The target is the ferredoxin subunit of nitrite reductase and ring-hydroxylating dioxygenase from Alphaproteobacteria.

Target sequence: MSEKAFVAVAKLEEIPAGGKKVVEVNGVSVILVNAKDRIFAVRNLCSHAYETLECGRVRAGWISCPVHGARFDLETGKPLNPPASMPIDTYEVRMDGDTIEIAV

Starting minibinder: RRRRRRRRLRRHLRRFRRFLRRLVAEFGLEPNPELMQDLRYAYANVQQDVAEFLEEGESDEEVAAYLEFQQRQVYRSTRRTVRAQQ

Predicted complex (target, then binder):
Amino acid sequence: MSEKAFVAVAKLEEIPAGGKKVVEVNGVSVILVNAKDRIFAVRNLCSHAYETLECGRVRAGWISCPVHGARFDLETGKPLNPPASMPIDTYEVRMDGDTIEIAV
Amino acid sequence: RRRRRRRRLRRHLRRFRRFLRRLVAEFGLEPNPELMQDLRYAYANVQQDVAEFLEEGESDEEVAAYLEFQQRQVYRSTRRTVRAQQ
Repeated sequence: MSEKAFVAVAKLEEIPAGGKKVVEVNGVSVILVNAKDRIFAVRNLCSHAYETLECGRVRAGWISCPVHGARFDLETGKPLNPPASMPIDTYEVRMDGDTIEIAV
Repeated sequence: RRRRRRRRLRRHLRRFRRFLRRLVAEFGLEPNPELMQDLRYAYANVQQDVAEFLEEGESDEEVAAYLEFQQRQVYRSTRRTVRAQQ
């Protein structure tokens, strides 16, 4: 079914400030990132190199691809520097108490 | 101290540039404009990243570990792209 429902994927305590956690929902690999006092959810795939982002660096506002160093805005998925030119998917995040839910 | 940080940056970049030259030679990348441009961007981005790491107080060992890891990712990605073009 192609229903876009919220799925519980992690507890907030699993992802300390500045931390990352990879989860899978409906066959899609997603990185949860704790930055700016929020949890962001972005697709775990660089739009240029098509490599995973789990080993990239996180700073306030962005996550980087570890291959050529392209950075992506955590809120919008937009690339911040070349060689990336296309955004990565972002997903809606909902908190149910200390439980993180996303809709893919 | 400012001169020391600049000297450290140049040393790290020299090592990364040497890696890129070896990569270009190993895979014969010179006639591949897309891959060559990707590597030019990687160099520019590494220059910015290392400058930031040194400003943030990272040790030379920490910076070297980051660059060594990145070199492995660049190598793997380049090999995959070249093989897909054959």

All structures and binding effects described here are computed predictions, not experimental findings.

In which direction do the binder edits aspartate 38 to serine and leucine 39 to glutamate push binding? Downward, by prediction, so the starting design remains the incumbent. In the binder's second helix, Ser38 still hydrogen-bonds to target His48 but no longer packs against it, while Glu39 only grazes target His68, as leucine does. Binder Phe69 also leaves target Pro66. The lost packing may outweigh a new salt bridge between binder Glu52 and target Arg57.

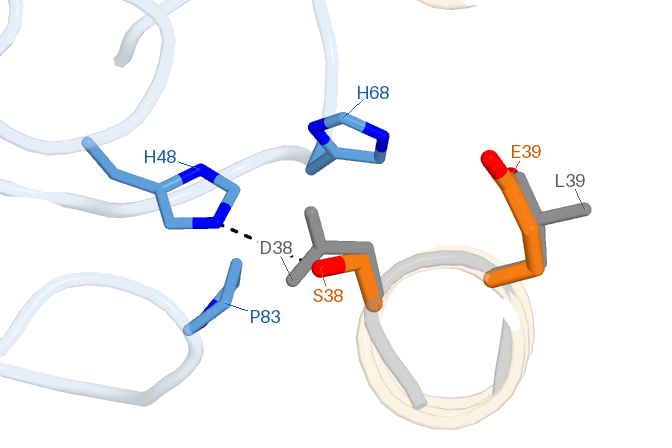
Aspartate 38 to serine and leucine 39 to glutamate, with old side chains gray, new ones orange and target His48, His68 and Pro83 blue. The close-ups each come from a single predicted structure, whose polar contacts are dashed; the text goes by what most predictions agree on, which may be fewer bonds.

Would phenylalanine 53 to lysine and valine 74 to isoleucine strengthen the binder's grip? No, the predicted grip is far weaker. Ile74, in the third helix, keeps valine's contact with target Val67, but Lys53 loses the ring's packing against target Arg57, and binder Asn45 rearranges its hydrogen bonds. A positive charge near that arginine is plausibly unwelcome.

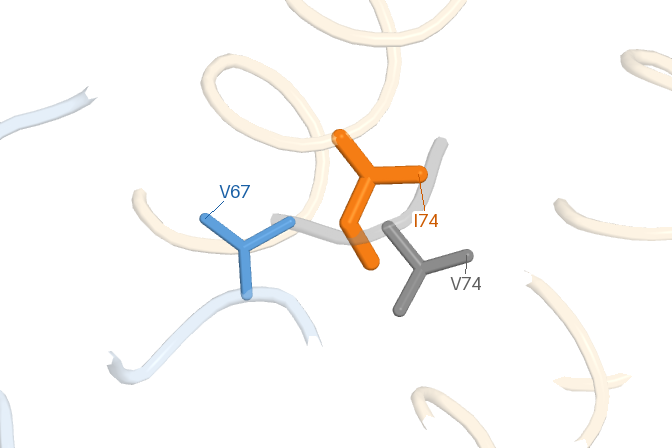
Valine 74 to isoleucine, beside target Val67.

Is leucine 39 to histidine with glutamate 56 to tryptophan a favourable change? No, it is modelled as highly unfavourable. His39 finds no steady partner, and Trp56 merely rests against target Arg59, where glutamate forms a salt bridge. Binder Arg76 also loses its bridge to target Glu51, suggesting that added bulk poorly replaces paired charges.

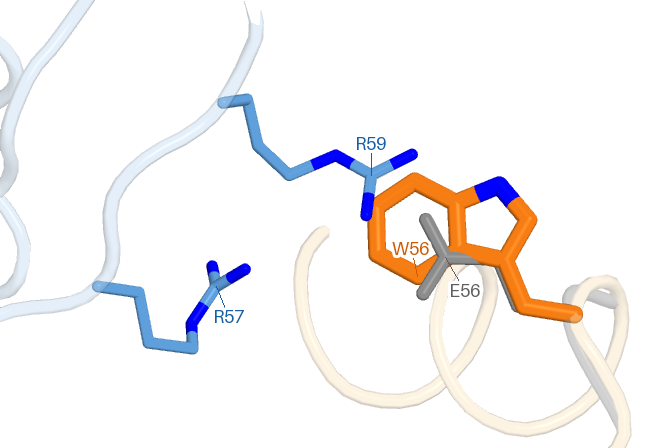
Glutamate 56 to tryptophan, with target Arg57 and Arg59.

Is the mutant with aspartate 38 to histidine and arginine 76 to lysine worth synthesizing for tighter binding? No, it is expected to bind far worse. The edits replace residues that engage target His48, His68 and Glu51. The mutant cannot be reliably placed on the target, so its own contacts offer no explanation.

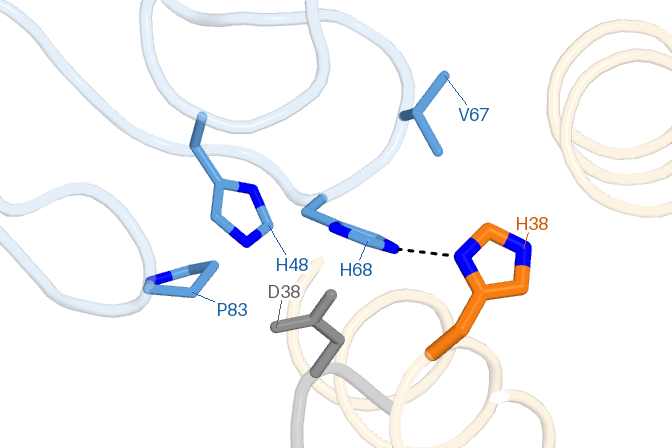
Aspartate 38 to histidine, near target His48 and His68.

Would asparagine 45 to glutamine and aspartate 49 to valine hurt binding? Yes, they are predicted to hurt badly, leaving no dependable bound structure. In the incumbent, Asn45 hydrogen-bonds to target Asn81 and the backbone of target His68 and Pro82, while Asp49 pairs with target Arg71. Glutamine may be too long for that network, and valine cannot form a salt bridge.

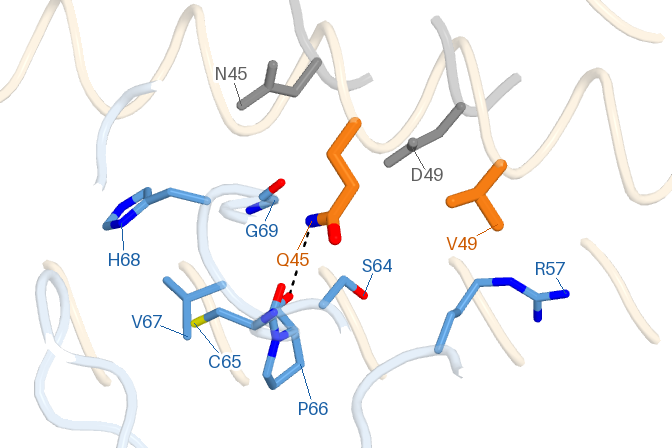
Asparagine 45 to glutamine and aspartate 49 to valine, with target Arg57, His68 and Gly69.

Is the mutant with tyrosine 41 to methionine and glutamate 52 to alanine worse than the incumbent? Yes, its predicted binding is much worse, and its placement is uncertain. It gives up a ring lying against target Pro82 and Pro83 and a salt bridge to target Arg71. Either loss could be responsible.

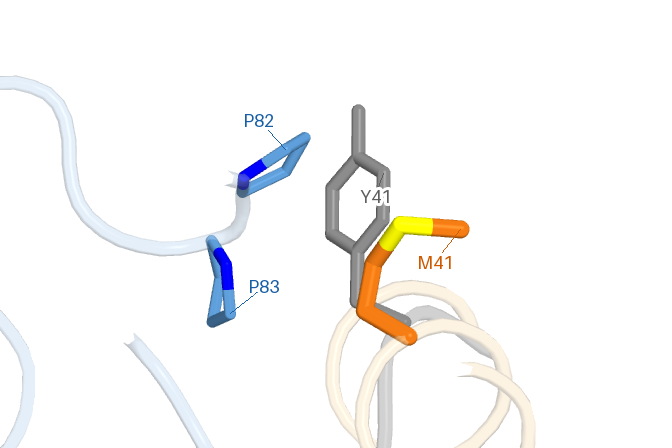
Tyrosine 41 to methionine, beside target Pro82 and Pro83.

Which way does binding move when tyrosine 41 to methionine accompanies glutamate 56 to methionine? Sharply downward in the prediction, again without a trustworthy arrangement. The same ring disappears, now along with the charge that pairs with target Arg59. Aromatic faces suit proline rings, so methionine may be a poor substitute, though neither mutant isolates it.

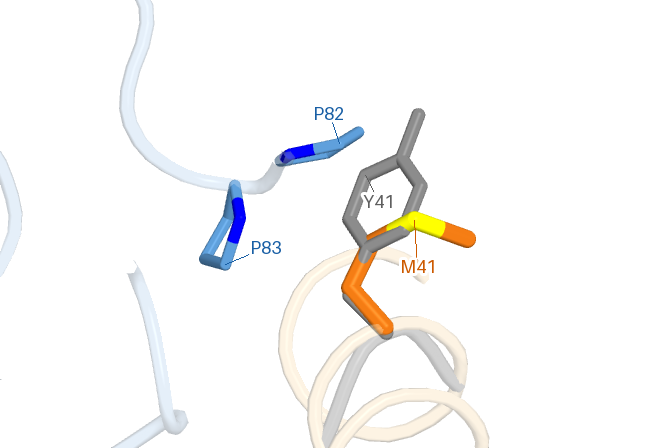
Tyrosine 41 to methionine, with target prolines 82 and 83.

Would asparagine 45 to leucine and glutamine 48 to tyrosine strengthen the grip? No, the modelled grip weakens greatly, and how the mutant sits is unclear. Leucine cannot supply asparagine's side-chain hydrogen bonds, a likely cost. Binder Gln48 only brushes target Arg71, and what tyrosine does there is unknown.

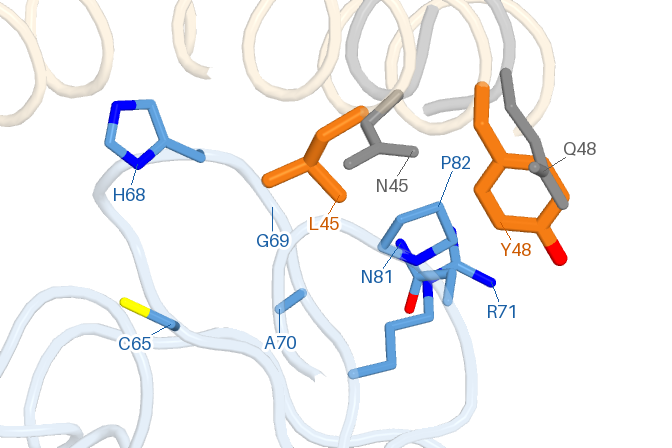
Asparagine 45 to leucine and glutamine 48 to tyrosine, overlaid on the incumbent's pose near target His68, Arg71, Asn81 and Pro82.

Does alanine 42 to histidine with serine 77 to threonine favour binding? No, the prediction is strongly unfavourable. His42 stays against target His68 and adds a hydrogen bond to the backbone of target Val67, while Thr77 firms up a glancing contact with that valine. However, binder Gln70 loses its hydrogen bond there, and binder Asp38 and Gln73 lose packing against target His48 and Pro66, respectively. The larger residues may displace their neighbours.

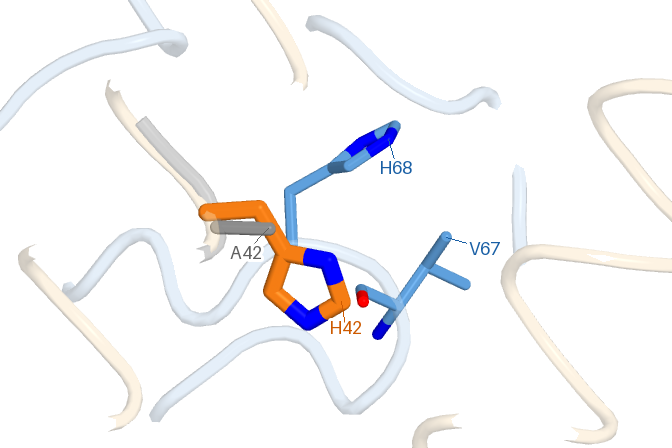
Alanine 42 to histidine, beside target Val67 and His68.

For tighter binding, is the mutant with tyrosine 41 to valine and glutamine 70 to phenylalanine worth making? No, it is predicted to bind far worse, with no convincing fit. Valine may be too short to cover target Pro82 and Pro83, and phenylalanine cannot reproduce glutamine's hydrogen bond to the backbone of target Val67.

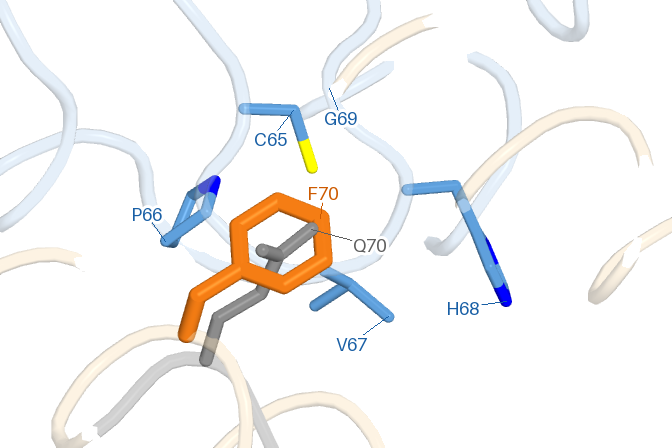
Glutamine 70 to phenylalanine, near target Pro66, Val67 and His68.

Would glutamate 52 to glutamine and glutamate 56 to alanine hurt how the binder sticks? Yes, the predicted harm is severe, and no reliable complex emerges. Both edits remove negative charges, which in the incumbent pair with target Arg71 and Arg59. This positive patch appears to need acidic partners.

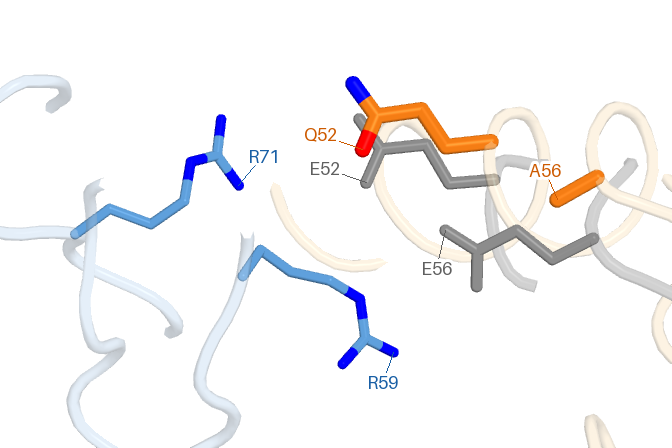
Glutamate 52 to glutamine and glutamate 56 to alanine, with target Arg59 and Arg71.

Does the mutant with tyrosine 41 to histidine and glutamine 70 to arginine bind worse than the incumbent? No, it is predicted to bind better and becomes the incumbent. His41 keeps a ring against target Pro82 and Pro83. Arg70 retains the hydrogen bond to the backbone of target Val67 and adds packing and a backbone hydrogen bond at target Pro66, probably helped by arginine's reach and multiple donors. Binder Glu52 gains a bridge to target Arg57, and binder Ser77 replaces Val74 against target Val67. Neither edit can be credited alone.

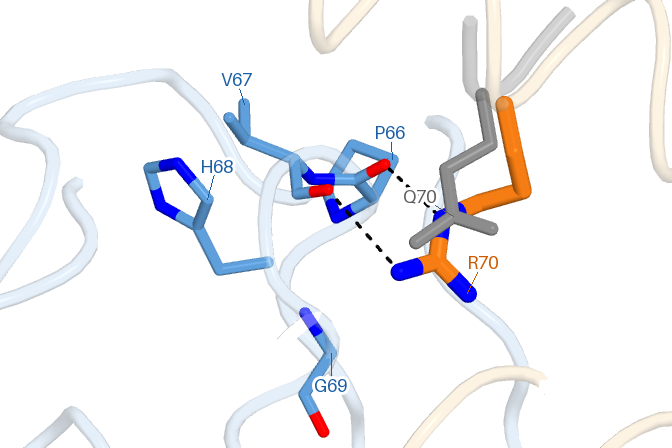
Glutamine 70 to arginine, near target Pro66, Val67 and His68.

In which direction do alanine 42 to valine and aspartate 49 to serine push binding? Steeply downward, by prediction. The incumbent's Asp49 now forms salt bridges with target Arg57 and Arg71, which serine replaces with presumably weaker hydrogen bonds. Val42 still meets target His68, but binder Asp38 loses packing against target His48.

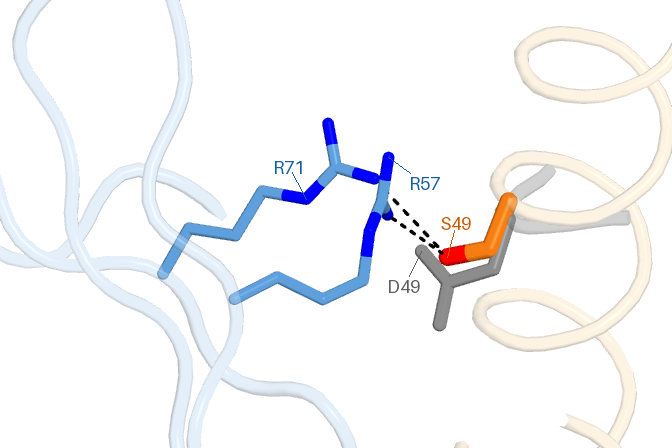
Aspartate 49 to serine, with target Arg57 and Arg71.

Would aspartate 49 to tryptophan and arginine 70 to leucine tighten the grip? No, the computed grip is much weaker, and the placement is doubtful. Tryptophan removes the charge facing target Arg57 and Arg71, while leucine cannot hydrogen-bond to the backbone of target Pro66 and Val67. Hydrophobic replacements seem ill suited to these polar roles.

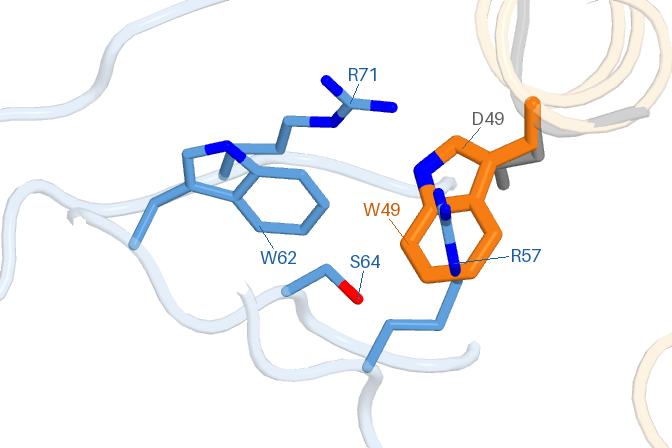
Aspartate 49 to tryptophan, overlaid on the incumbent's pose near target Arg57, Trp62 and Arg71.

Is glutamate 56 to aspartate with tyrosine 66 to glutamine favourable? It is predicted to be roughly neutral, so the incumbent stays. Asp56 preserves the bridge to target Arg59, suggesting that charge matters more than length. Gln66 loses tyrosine's contact with target Arg57, and packing around target Pro66 thins as binder Arg70 shifts onto target Val67, apparently at little net cost.

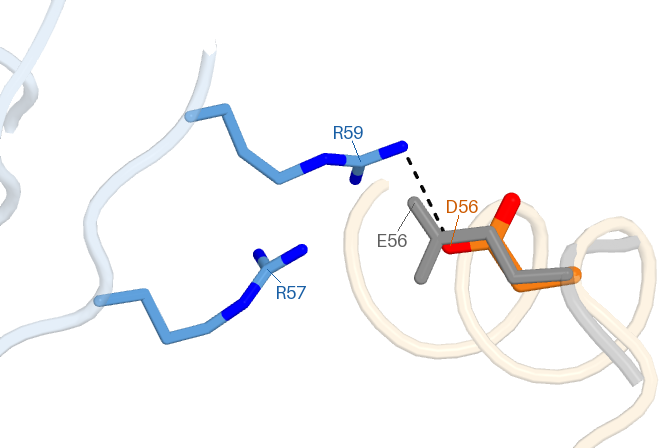
Glutamate 56 to aspartate, with target Arg57 and Arg59.

Is the mutant with leucine 39 to phenylalanine and glutamate 52 to asparagine worth synthesizing? No, its expected binding is far worse. Neither new residue holds a steady target contact. Because binder Leu39 only skims target His68, the likelier cause is losing glutamate's bridges to target Arg57 and Arg71.

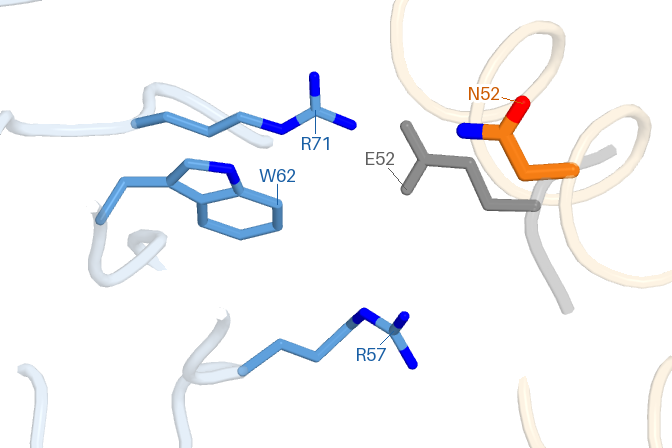
Glutamate 52 to asparagine, near target Arg57, Trp62 and Arg71.

Would phenylalanine 69 to leucine and glutamine 73 to lysine hurt binding? No, they are predicted to help, and both enter the incumbent. Leu69 keeps target Cys55 but releases target Pro66, while Lys73 adds Cys55 to glutamine's contacts with target Pro66 and Val67. Lysine's long hydrocarbon stem may suit this nonpolar patch. Binder Arg70 also gains a hydrogen bond to the backbone of target His68, and binder Val74 returns to target Val67.

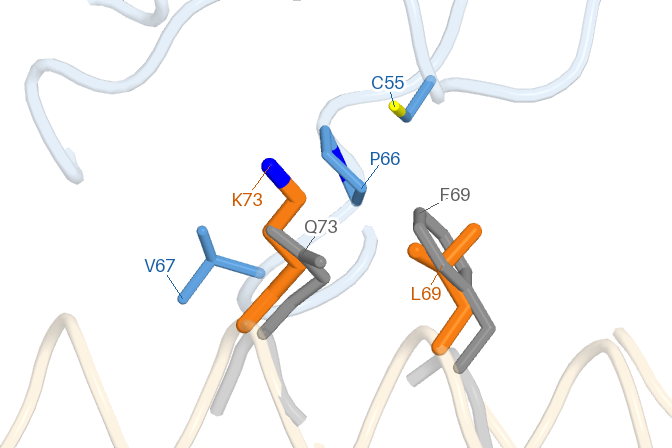
Phenylalanine 69 to leucine and glutamine 73 to lysine, with target Cys55, Pro66 and Val67.

Is the mutant with valine 74 to leucine and serine 77 to histidine worse than the incumbent? No, its modelled binding is better, and both edits are kept. Both positions still touch target Val67, and His77 additionally packs against target Ala49 and hydrogen-bonds to target Glu51. That wider reach may outweigh binder Arg80's lost hydrogen bond to the backbone of target Ala49, though Leu74 could also contribute.

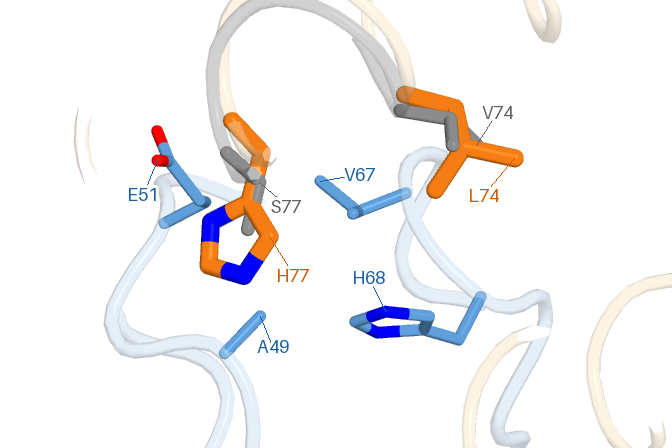
Valine 74 to leucine and serine 77 to histidine, with target Ala49, Glu51 and Val67.

Which way do phenylalanine 53 to alanine and tyrosine 66 to glutamine push binding? Hardly anywhere, by prediction, so the incumbent stands. Both rings leave target Arg57, and binder Asp49 and Glu52 lose their bridges to it. In possible compensation, Gln66 hydrogen-bonds to that arginine and binder Glu58 pairs with target Arg59.

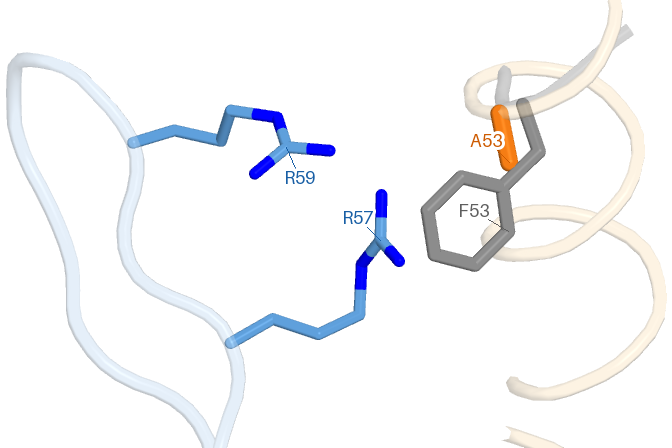
Phenylalanine 53 to alanine, near target Arg57 and Arg59.

The best design overall carries His41, Leu69, Arg70, Lys73, Leu74 and His77. It is predicted to bind far better than the start, through a confidently modelled interface.

Final sequence: RRRRRRRRLRRHLRRFRRFLRRLVAEFGLEPNPELMQDLRHAYANVQQDVAEFLEEGESDEEVAAYLELRQRKLYRHTRRTVRAQQ

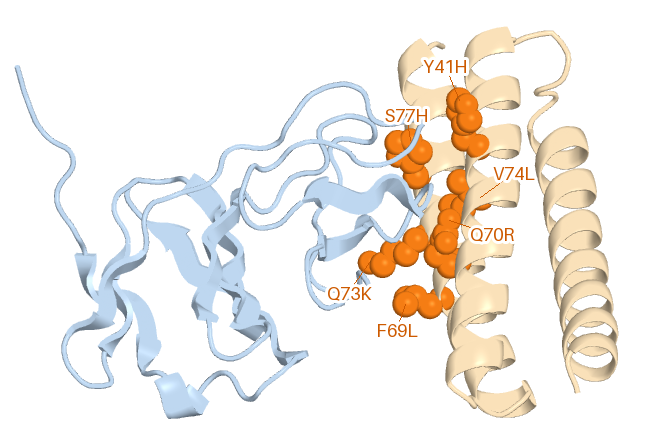
The final complex, with the target pale blue, the binder pale orange and side chains that differ from the start as orange spheres.

On the binder's second helix, the predictions favour acidic residues at 49, 52 and 56, facing target Arg57, Arg59 and Arg71. They also favour a ring at 41 against target Pro82 and Pro83, Asp38 and a small Ala42 beside the target histidines, and Asn45 for its hydrogen bonds. On the third helix, they favour Arg70 bonding to the target backbone, Leu69, Lys73 and Leu74 covering target Cys55, Pro66 and Val67, and His77 and Arg80 engaging target Glu51. The binder's rings at 53 and 66 appear replaceable.

Since every edit comes paired, these preferences are inferences. The predictions argue against neutralizing the binder's interface acids, enlarging Ala42, replacing Asn45, dropping the ring at 41, or placing lysine at 53 or a hydrophobic residue at 70.